# Shaping a minibinder against a staphylococcal UPF0398 protein

The target is UPF0398 protein SAMEA4384403_01332, from Staphylococcaceae: MTSIYFTGYKPFELNIFKDDQTEVKVIKAYIKDIIENEIEEGLEWVIISGQLGFEMWSAEVTIELKEKYPDLKLAVLTPFLNHYNKWNETNQSKYQNIISSADYVNAIHQSEYQGGFQFQQANDFILNNTDKTILFYDDEQEASPKYFKSKLVDFAEKKNYTYNVITFMDLQDFMEFNFTNEKESD

The starting design is a 66-residue minibinder: MEKLSDEELKKMLKWIDLLRPGFTYYNAQREMYNPPDTPEGDKFLESQITDEIKEKVMKIHEELRK

Computed backbone of the complex, before any changes:
Amino acid sequence: MTSIYFTGYKPFELNIFKDDQTEVKVIKAYIKDIIENEIEEGLEWVIISGQLGFEMWSAEVTIELKEKYPDLKLAVLTPFLNHYNKWNETNQSKYQNIISSADYVNAIHQSEYQGGFQFQQANDFILNNTDKTILFYDDEQEASPKYFKSKLVDFAEKKNYTYNVITFMDLQDFMEFNFTNEKESD
Amino acid sequence: MEKLSDEELKKMLKWIDLLRPGFTYYNAQREMYNPPDTPEGDKFLESQITDEIKEKVMKIHEELRK
């Protein structure tokens, strides 16, 4: 069973505030390309921890792809119970739709928020229970994914664990190759 | 996904160019609030985002992309 953890930036870390922005559509198109390539390599489970942003966009793409790839599965492994309870109504509704379509949903800590140690222990659990991580993060723009990236790099150095970091250059290359005008690209 | 117009593609590429030097509301918030550099600090910053702030940031970001 091949499982990949998808994580990265939150929306406001990218100046994204609405899901109908073109930036989101481009990011989701790139995620689709990544997931389809990983399916060819044996991907069965997409794993997220329930953060807004790259993780939710990855879950949405996974759910859409289940129609074409019926063996593709989604797991949501949150750090603690009710992690979404302070989000606005729109974001809570998006999350509820995602988990209604997920194949597995659980909290790593069976308690509500108690502190940052819950995030740290959830990260450890995910790294020890997945085969690969795809991380959307660029060192030129530090933000919240830096905490996980630090742990990921250390873990991969000590354990034969595979990861790919998607940078802004990678996203730019994807856009220039795949989104050029019909006159220029087809 | 449908192809982008030349104008749309230029705006997307400029969006990426602005992200690289950290022209984001996130970085402005960290300078303003100086929160702890922890997940708890980031959660605080996220909680401060209002509709008014979203509109202001989107306007500024669009101006910088011209």
């Amino acid at each position: 069973m091949t499982s990949i953890y998808f994580t990265g930036y939150k929306p406001f870390e990218l100046n994204i505030f609405k899901d109908d922005q073109t930036e989101v559509k481009v990011i989701k198109a790139y995620i689709k390309d990544i997931i389809e390539n990983e399916i060819e390599e044996g991907l069965e489970w997409v794993i997220i921890s329930g953060q807004l942003g790259f993780e939710m966009w990855s879950a949405e793409v996974t759910i859409e792809l289940k129609e074409k790839y019926p063996d593709l599965k989604l797991a949501v492994l949150t750090p603690f119970l009710n992690h979404y309870n302070k989000w606005n109504e729109t974001n809570q509704s998006k999350y509820q739709n995602i988990i209604s379509s997920a194949d597995y949903v659980n909290a790593i800590h069976q308690s509500e928020y108690q502190g940052g140690f819950q995030f740290q222990q959830a990260n450890d659990f995910i790294l020890n229970n997945t085969d690969k991580t795809i991380l959307f993060y660029d060192d030129e723009q530090e933000a919240s994914p830096k905490y996980f990236k630090s742990k990921l790099v250390d873990f991969a150095e000590k354990k034969n664990y595979t990861y790919n970091v998607i940078t802004f250059m990678d996203l730019q290359d994807f856009m220039e190759f795949n989104f050029t005008n019909e006159k220029e690209s087809d | 996904m449908e192809k982008l117009s030349d104008e749309e593609l230029k705006k997307m590429l400029k969006w990426i160019d602005l992200l690289r030097p950290g022209f984001t509301y996130y970085n402005a918030q960290r300078e303003m609030y100086n929160p702890p550099d922890t997940p708890e600090g980031d959660k605080f910053l996220e909680s401060q985002i209002t509709d008014e702030i979203k509109e202001k940031v989107m306007k500024i970001h669009e101006e910088l992309r011209k």

The site mixes nonpolar and polar surfaces. The binder's first helix lies along a largely hydrophobic stretch that includes target Leu14, Phe168, Leu171 and Met175. Its second and fourth helices meet the target segment running from Phe12 to Phe17, while its third helix and the loop before it reach target Lys10, Lys146 and Tyr147.

Every structure and outcome here is computed rather than measured, with binding predicted from how a model rates the interface. Each candidate is built from, and compared with, the best design so far, called the incumbent.

## Helices 1 and 2

The first candidate makes the substitution Trp15→Lys in the binder's helix 1, and predicted affinity decreases. The tryptophan donates a hydrogen bond to the backbone of target Leu14 and rests against target Glu23, Ile27 and Leu171. With lysine, the binder can no longer be placed reliably on the target. Although lysine could in principle pair with target Glu23, a flexible charged chain is probably a poor replacement for a broad ring with a firmly positioned donor. Trp15 stays.

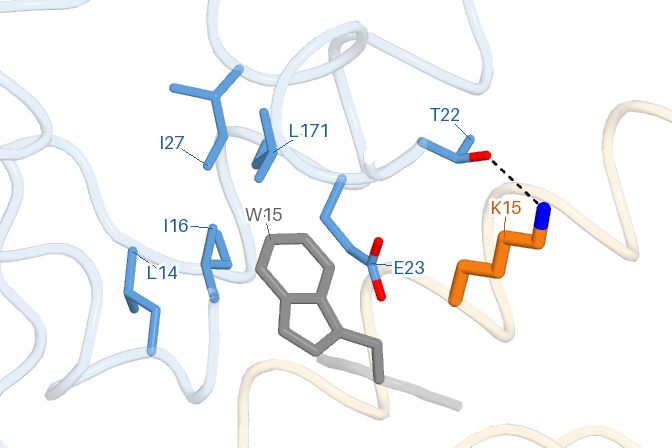
Binder Trp15→Lys, with the old side chain in gray, the new one in orange and target residues including Leu14, Glu23, Ile27 and Leu171 in blue. In every panel, a dashed line is a polar contact in that particular model; only those that persist from model to model count as bonds in the text.

Tyr26→Phe, in binder helix 2, also lowers predicted affinity. The tyrosine sits against target Phe12, Glu13 and Ala143, whereas the phenylalanine candidate has no dependable modelled position. Only a hydroxyl separates the two side chains, which suggests that this partly polar spot suits a ring with a polar tip. No hydrogen bond from that hydroxyl is evident, however, so the contacts leave the reason open.

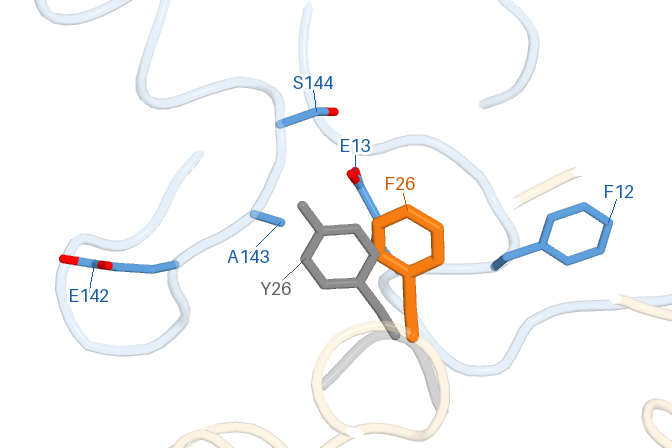
Binder Tyr26→Phe beside target Phe12, Glu13 and Ala143.

Pairing Tyr26→Lys with Lys54→Thr, in binder helix 4, brings a decrease in predicted affinity. One substitution removes the ring next to target Phe12, and the other shortens a side chain that lies against target Phe17. The resulting complex is too uncertain to read. Losing the tyrosine is a plausible cause, given the previous candidate, but the two effects cannot be separated. Neither substitution is kept.

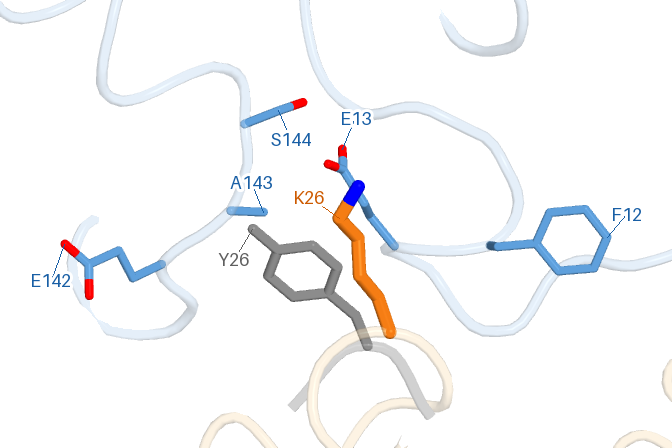
Binder Tyr26→Lys with target Phe12, Glu13, Glu142 and Ala143.

Back on binder helix 1, Leu19→Lys decreases predicted affinity. The leucine touches target Leu14 and Phe168, both nonpolar, and the lysine version finds no convincing docking arrangement. The likely cost is that a charged group would have to shed water to occupy a greasy spot.

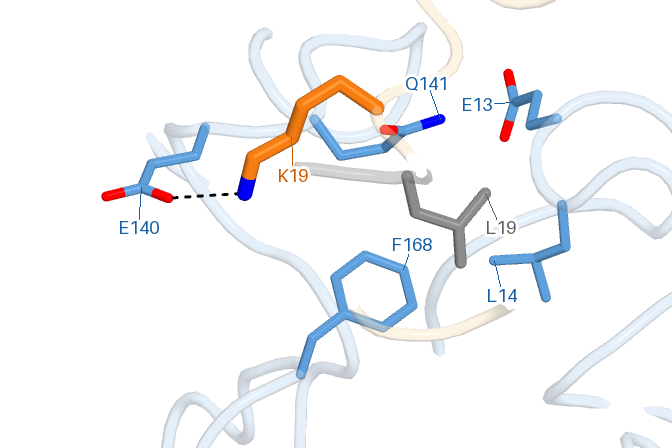
Binder Leu19→Lys near target Leu14, Gln141 and Phe168.

With Ile16→Trp, a turn away on the same helix, predicted affinity falls. The isoleucine nestles among target Phe168, Leu171, Gln172 and Met175. Tryptophan keeps the position hydrophobic, yet the binder's placement becomes uncertain. Its fused rings may be too large, or the wrong shape, for this space. The starting design remains the incumbent.

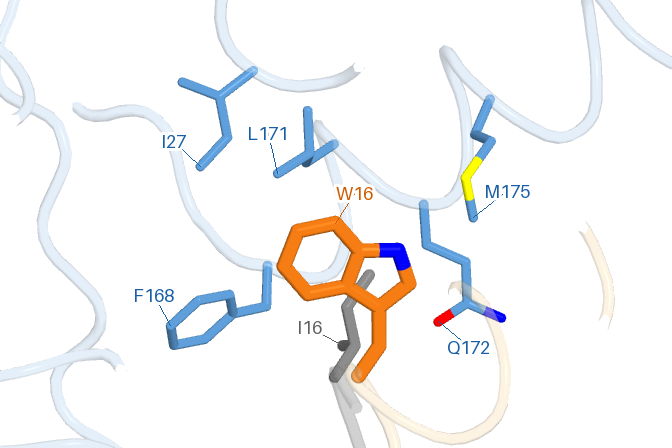
Binder Ile16→Trp among target Phe168, Leu171, Gln172 and Met175.

## The loop before helix 3

The binder substitution Asp37→Gln leaves predicted affinity about the same. Aspartate forms a salt bridge with target Lys146 and hydrogen bonds to target Tyr147 through both its backbone and its side chain. Glutamine keeps the backbone bond, leans against Tyr147 and offers Lys146 a neutral hydrogen bond. The negative charge therefore seems dispensable when another polar group takes its place. With no clear gain, the incumbent keeps Asp37.

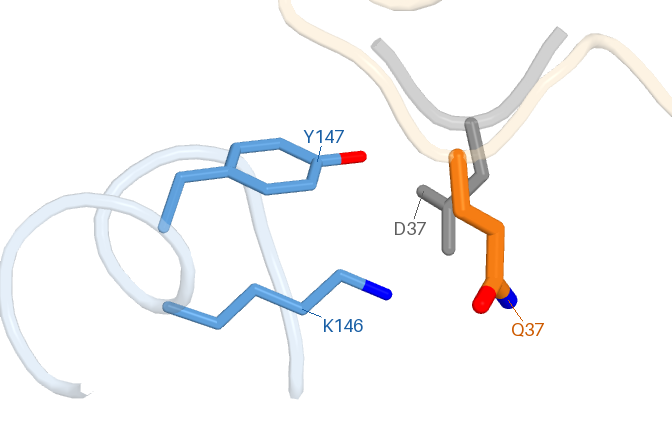
Binder Asp37→Gln next to target Lys146 and Tyr147.

## Along helix 1

Asp6→Glu lengthens an acidic side chain early in the binder's first helix, and predicted affinity is essentially unchanged. The aspartate only grazes target Asn181, and the glutamate has no lasting partner. Elsewhere, binder Leu4 picks up target Val26, binder Leu9 leaves target Thr180, and the backbone of binder Phe23 loses its hydrogen bond to target Asn15. Position 6 appears peripheral, and the substitution is not carried forward.

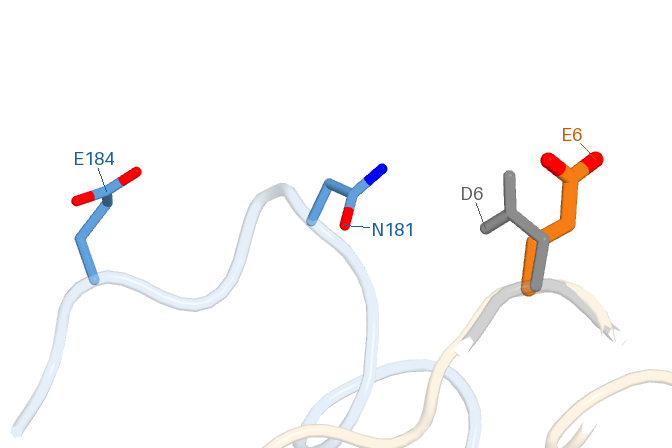
Binder Asp6→Glu with target Asn181 and Glu184.

The next candidate carries Ile16→Ser, and its predicted affinity decreases. Serine is small and polar, so it probably cannot cover the surface that isoleucine covers around target Phe168, Leu171 and Met175. No trustworthy complex emerges to confirm this. Together with the tryptophan result, it suggests that the position can be underfilled as well as overfilled.

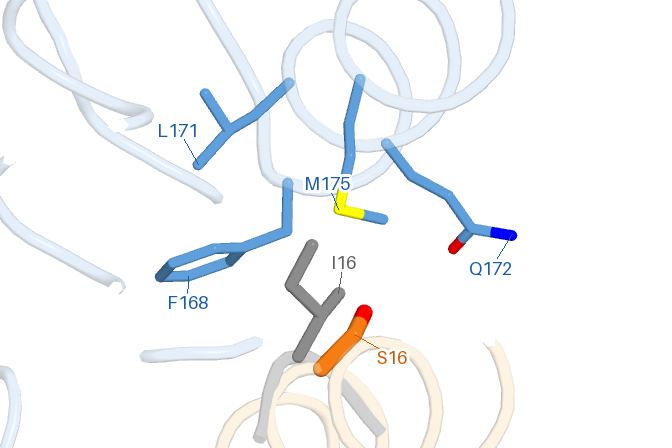
Binder Ile16→Ser facing target Phe168, Leu171, Gln172 and Met175.

Met12→Asp, also in the binder's first helix, reduces predicted affinity. Methionine stretches across target Thr22, Glu23 and Met175, while the aspartate candidate has no well-defined binding position. A short acid would give up that nonpolar reach and could also be repelled by target Glu23. The starting design is still the incumbent.

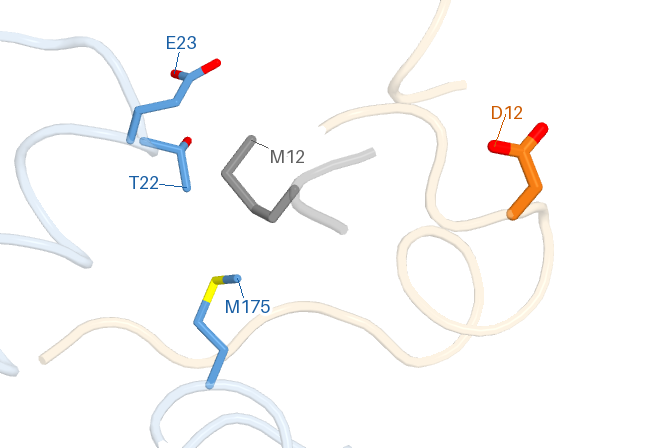
Binder Met12→Asp, laid onto the earlier design's pose, beside target Thr22, Glu23 and Met175.

When the binder takes Ile16→Phe, predicted affinity increases. Phenylalanine meets the same target residues as isoleucine: Phe168, Leu171, Gln172 and Met175. Nearby, binder Lys3 gains contact with target Phe179 and binder Leu4 with target Val26 and Met175, although binder Trp15 loses touch with target Ile27.

Since the partners at position 16 are unchanged, the difference is probably one of fit. A single flat ring may fill the space more completely than isoleucine or serine without the bulk of tryptophan. This candidate becomes the incumbent.

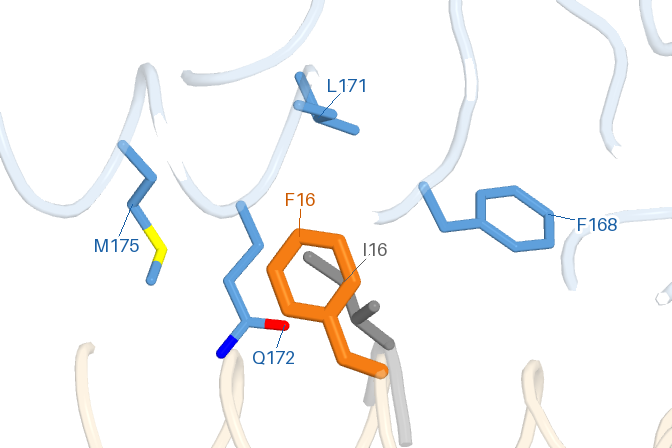
Binder Ile16→Phe among target Phe168, Leu171, Gln172 and Met175.

## The middle helices

In binder helix 3, Asp42→Ser makes no appreciable difference to predicted affinity. Aspartate rests on target Ser144, whereas serine only brushes target Glu13, Ser144 and Tyr147. Removing an acid near target Glu13 might be expected to help. However, binder Asp37 also loses its backbone hydrogen bond to target Tyr147, and binder Arg30 comes close to the like-charged target Lys146. These effects may cancel, or each may be minor. Asp42 is retained.

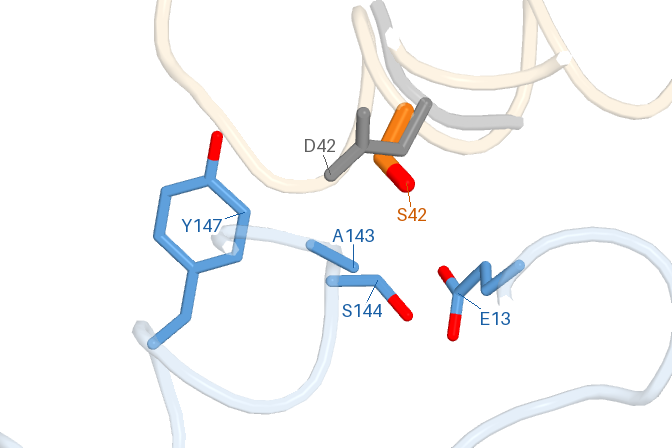
Binder Asp42→Ser near target Glu13, Ser144 and Tyr147.

Tyr25→Leu, in binder helix 2, raises predicted affinity. In the incumbent, the tyrosine touches target Phe17 and its backbone hydrogen bonds to target Asn15. Leucine preserves both interactions and also reaches target Phe12. Its neighbours engage further too: binder Thr24 meets target Glu13, and binder Tyr26 forms a backbone-to-backbone hydrogen bond with target Phe12. The compact, branched side chain seems to suit the space between the target's rings, perhaps letting this stretch settle closer. Leu25 joins Phe16 in the incumbent.

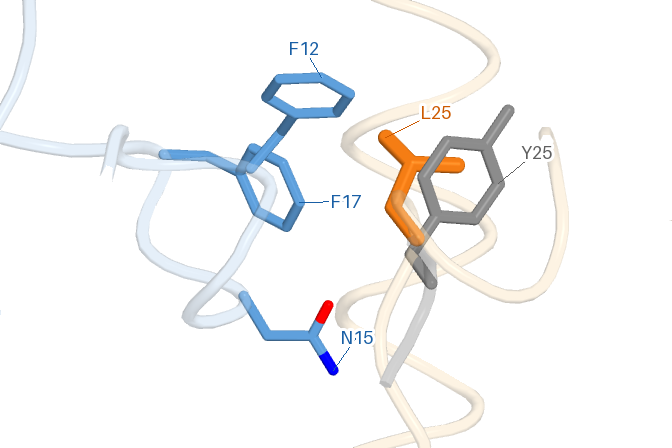
Binder Tyr25→Leu with target Phe12, Asn15 and Phe17.

## Around the target's Lys10 to Phe17 segment

His61→Phe, in binder helix 4, gives an increase in predicted affinity. Histidine both touches target Asn15 and hydrogen bonds to it, while phenylalanine keeps the contact without the bond. The contacts alone do not explain the gain. One possibility is that the bond barely repays the cost of taking histidine out of water, so a nonpolar ring covers the spot more cheaply. Phe61 is carried forward.

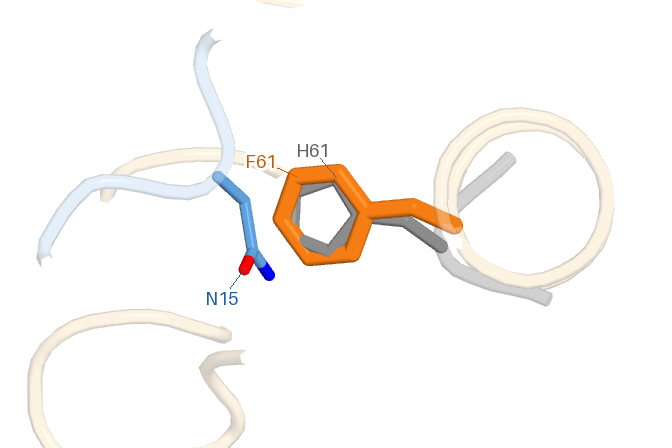
Binder His61→Phe beside target Asn15.

Shortening an acid in binder helix 3 with Glu46→Asp decreases predicted affinity. Glutamate forms a salt bridge with target Lys10 and also lies along that lysine and target Phe12. Aspartate retains the salt bridge but loses the close packing. Charge alone is apparently not enough here, and the extra methylene probably provides useful reach and surface. The incumbent keeps Glu46.

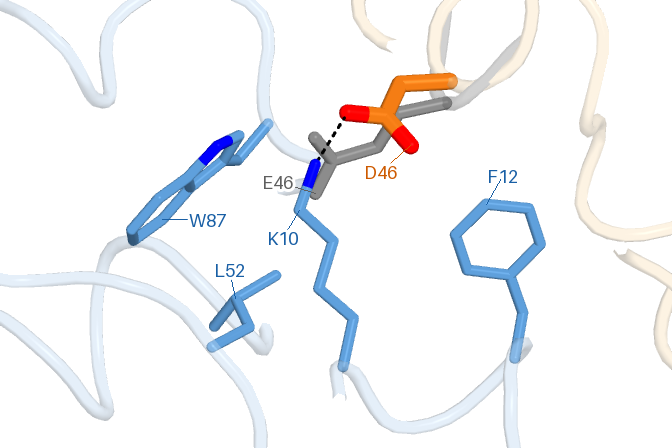
Binder Glu46→Asp with target Lys10, Phe12, Leu52 and Trp87.

With Val57→His in binder helix 4, predicted affinity increases by a large margin. Valine makes a nonpolar contact with target Phe17, and histidine trades it for a hydrogen bond to target Asn15. Binder Met58 shifts from target Lys18 to Asn15, and binder Trp15 gains contact with target Phe168.

A reasonable reading is that the target's Asn15 side chain, which lost a polar partner at binder position 61, is better served from position 57, one helical turn away. The value of a histidine would then depend on the geometry of its bond. This candidate takes over as the incumbent.

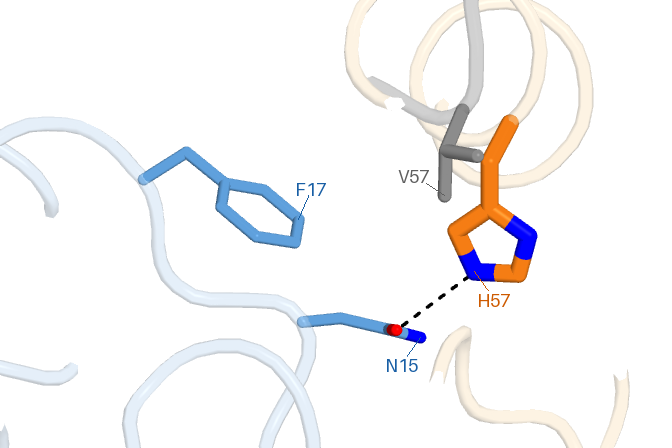
Binder Val57→His next to target Asn15 and Phe17.

Another candidate combines Gln29→Leu in binder helix 2 with Lys54→Ile in helix 4, and predicted affinity increases. The glutamine has no persistent contact with the target, whereas leucine reaches target Phe12. At position 54, isoleucine lies against target Phe17 as lysine did, but with a wholly nonpolar side chain. Both substitutions plausibly improve the hydrophobic cover of these rings, though neither is tested alone and the credit cannot be divided. Both are kept.

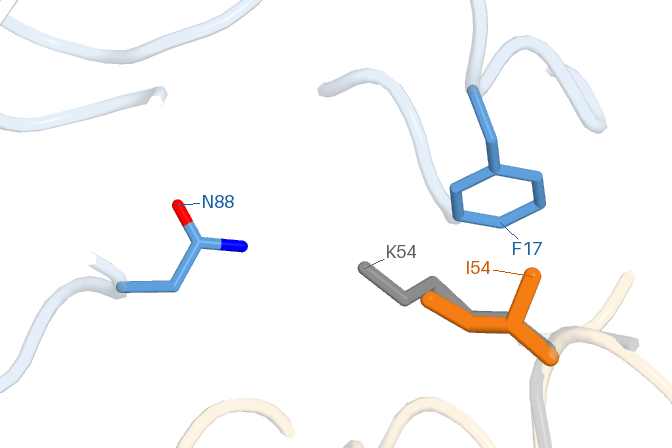
Binder Lys54→Ile near target Phe17 and Asn88.

## The whole interface

The best design overall carries Ile16→Phe, Tyr25→Leu, Gln29→Leu, Lys54→Ile, Val57→His and His61→Phe. Its predicted affinity is far higher than that of the starting design, and its interface is modelled with confidence.

Its sequence is: MEKLSDEELKKMLKWFDLLRPGFTLYNALREMYNPPDTPEGDKFLESQITDEIIEKHMKIFEELRK

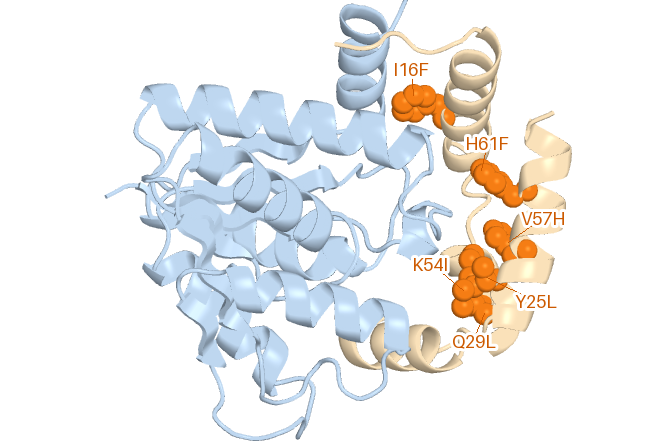
The final complex, with the target in pale blue, the binder in pale orange and the side chains that differ from the start as orange spheres.

## What this target wants from a binder

Along binder helix 1, the predictions favor a hydrophobic face of Met12, Trp15, Phe16 and Leu19, set against the target surface around Leu14, Phe168, Leu171 and Met175. Size appears to matter at position 16, where phenylalanine ranks above isoleucine and both rank above serine and tryptophan.

Around target Phe12 and Phe17, they favor branched nonpolar side chains on the binder: Leu25 and, as a pair, Leu29 and Ile54. Binder position 26 does best as tyrosine. For target Asn15, the preferred arrangement is a hydrogen-bonding histidine at binder position 57 with a phenylalanine beside it at 61. Target Lys10 is best met by binder Glu46, which supplies packing as well as charge.

Binder positions 6, 37 and 42 tolerate the substitutions tried without benefiting from them. The predictions argue against putting charge on the hydrophobic face of helix 1, underfilling or overfilling position 16, removing the hydroxyl of Tyr26 and shortening Glu46.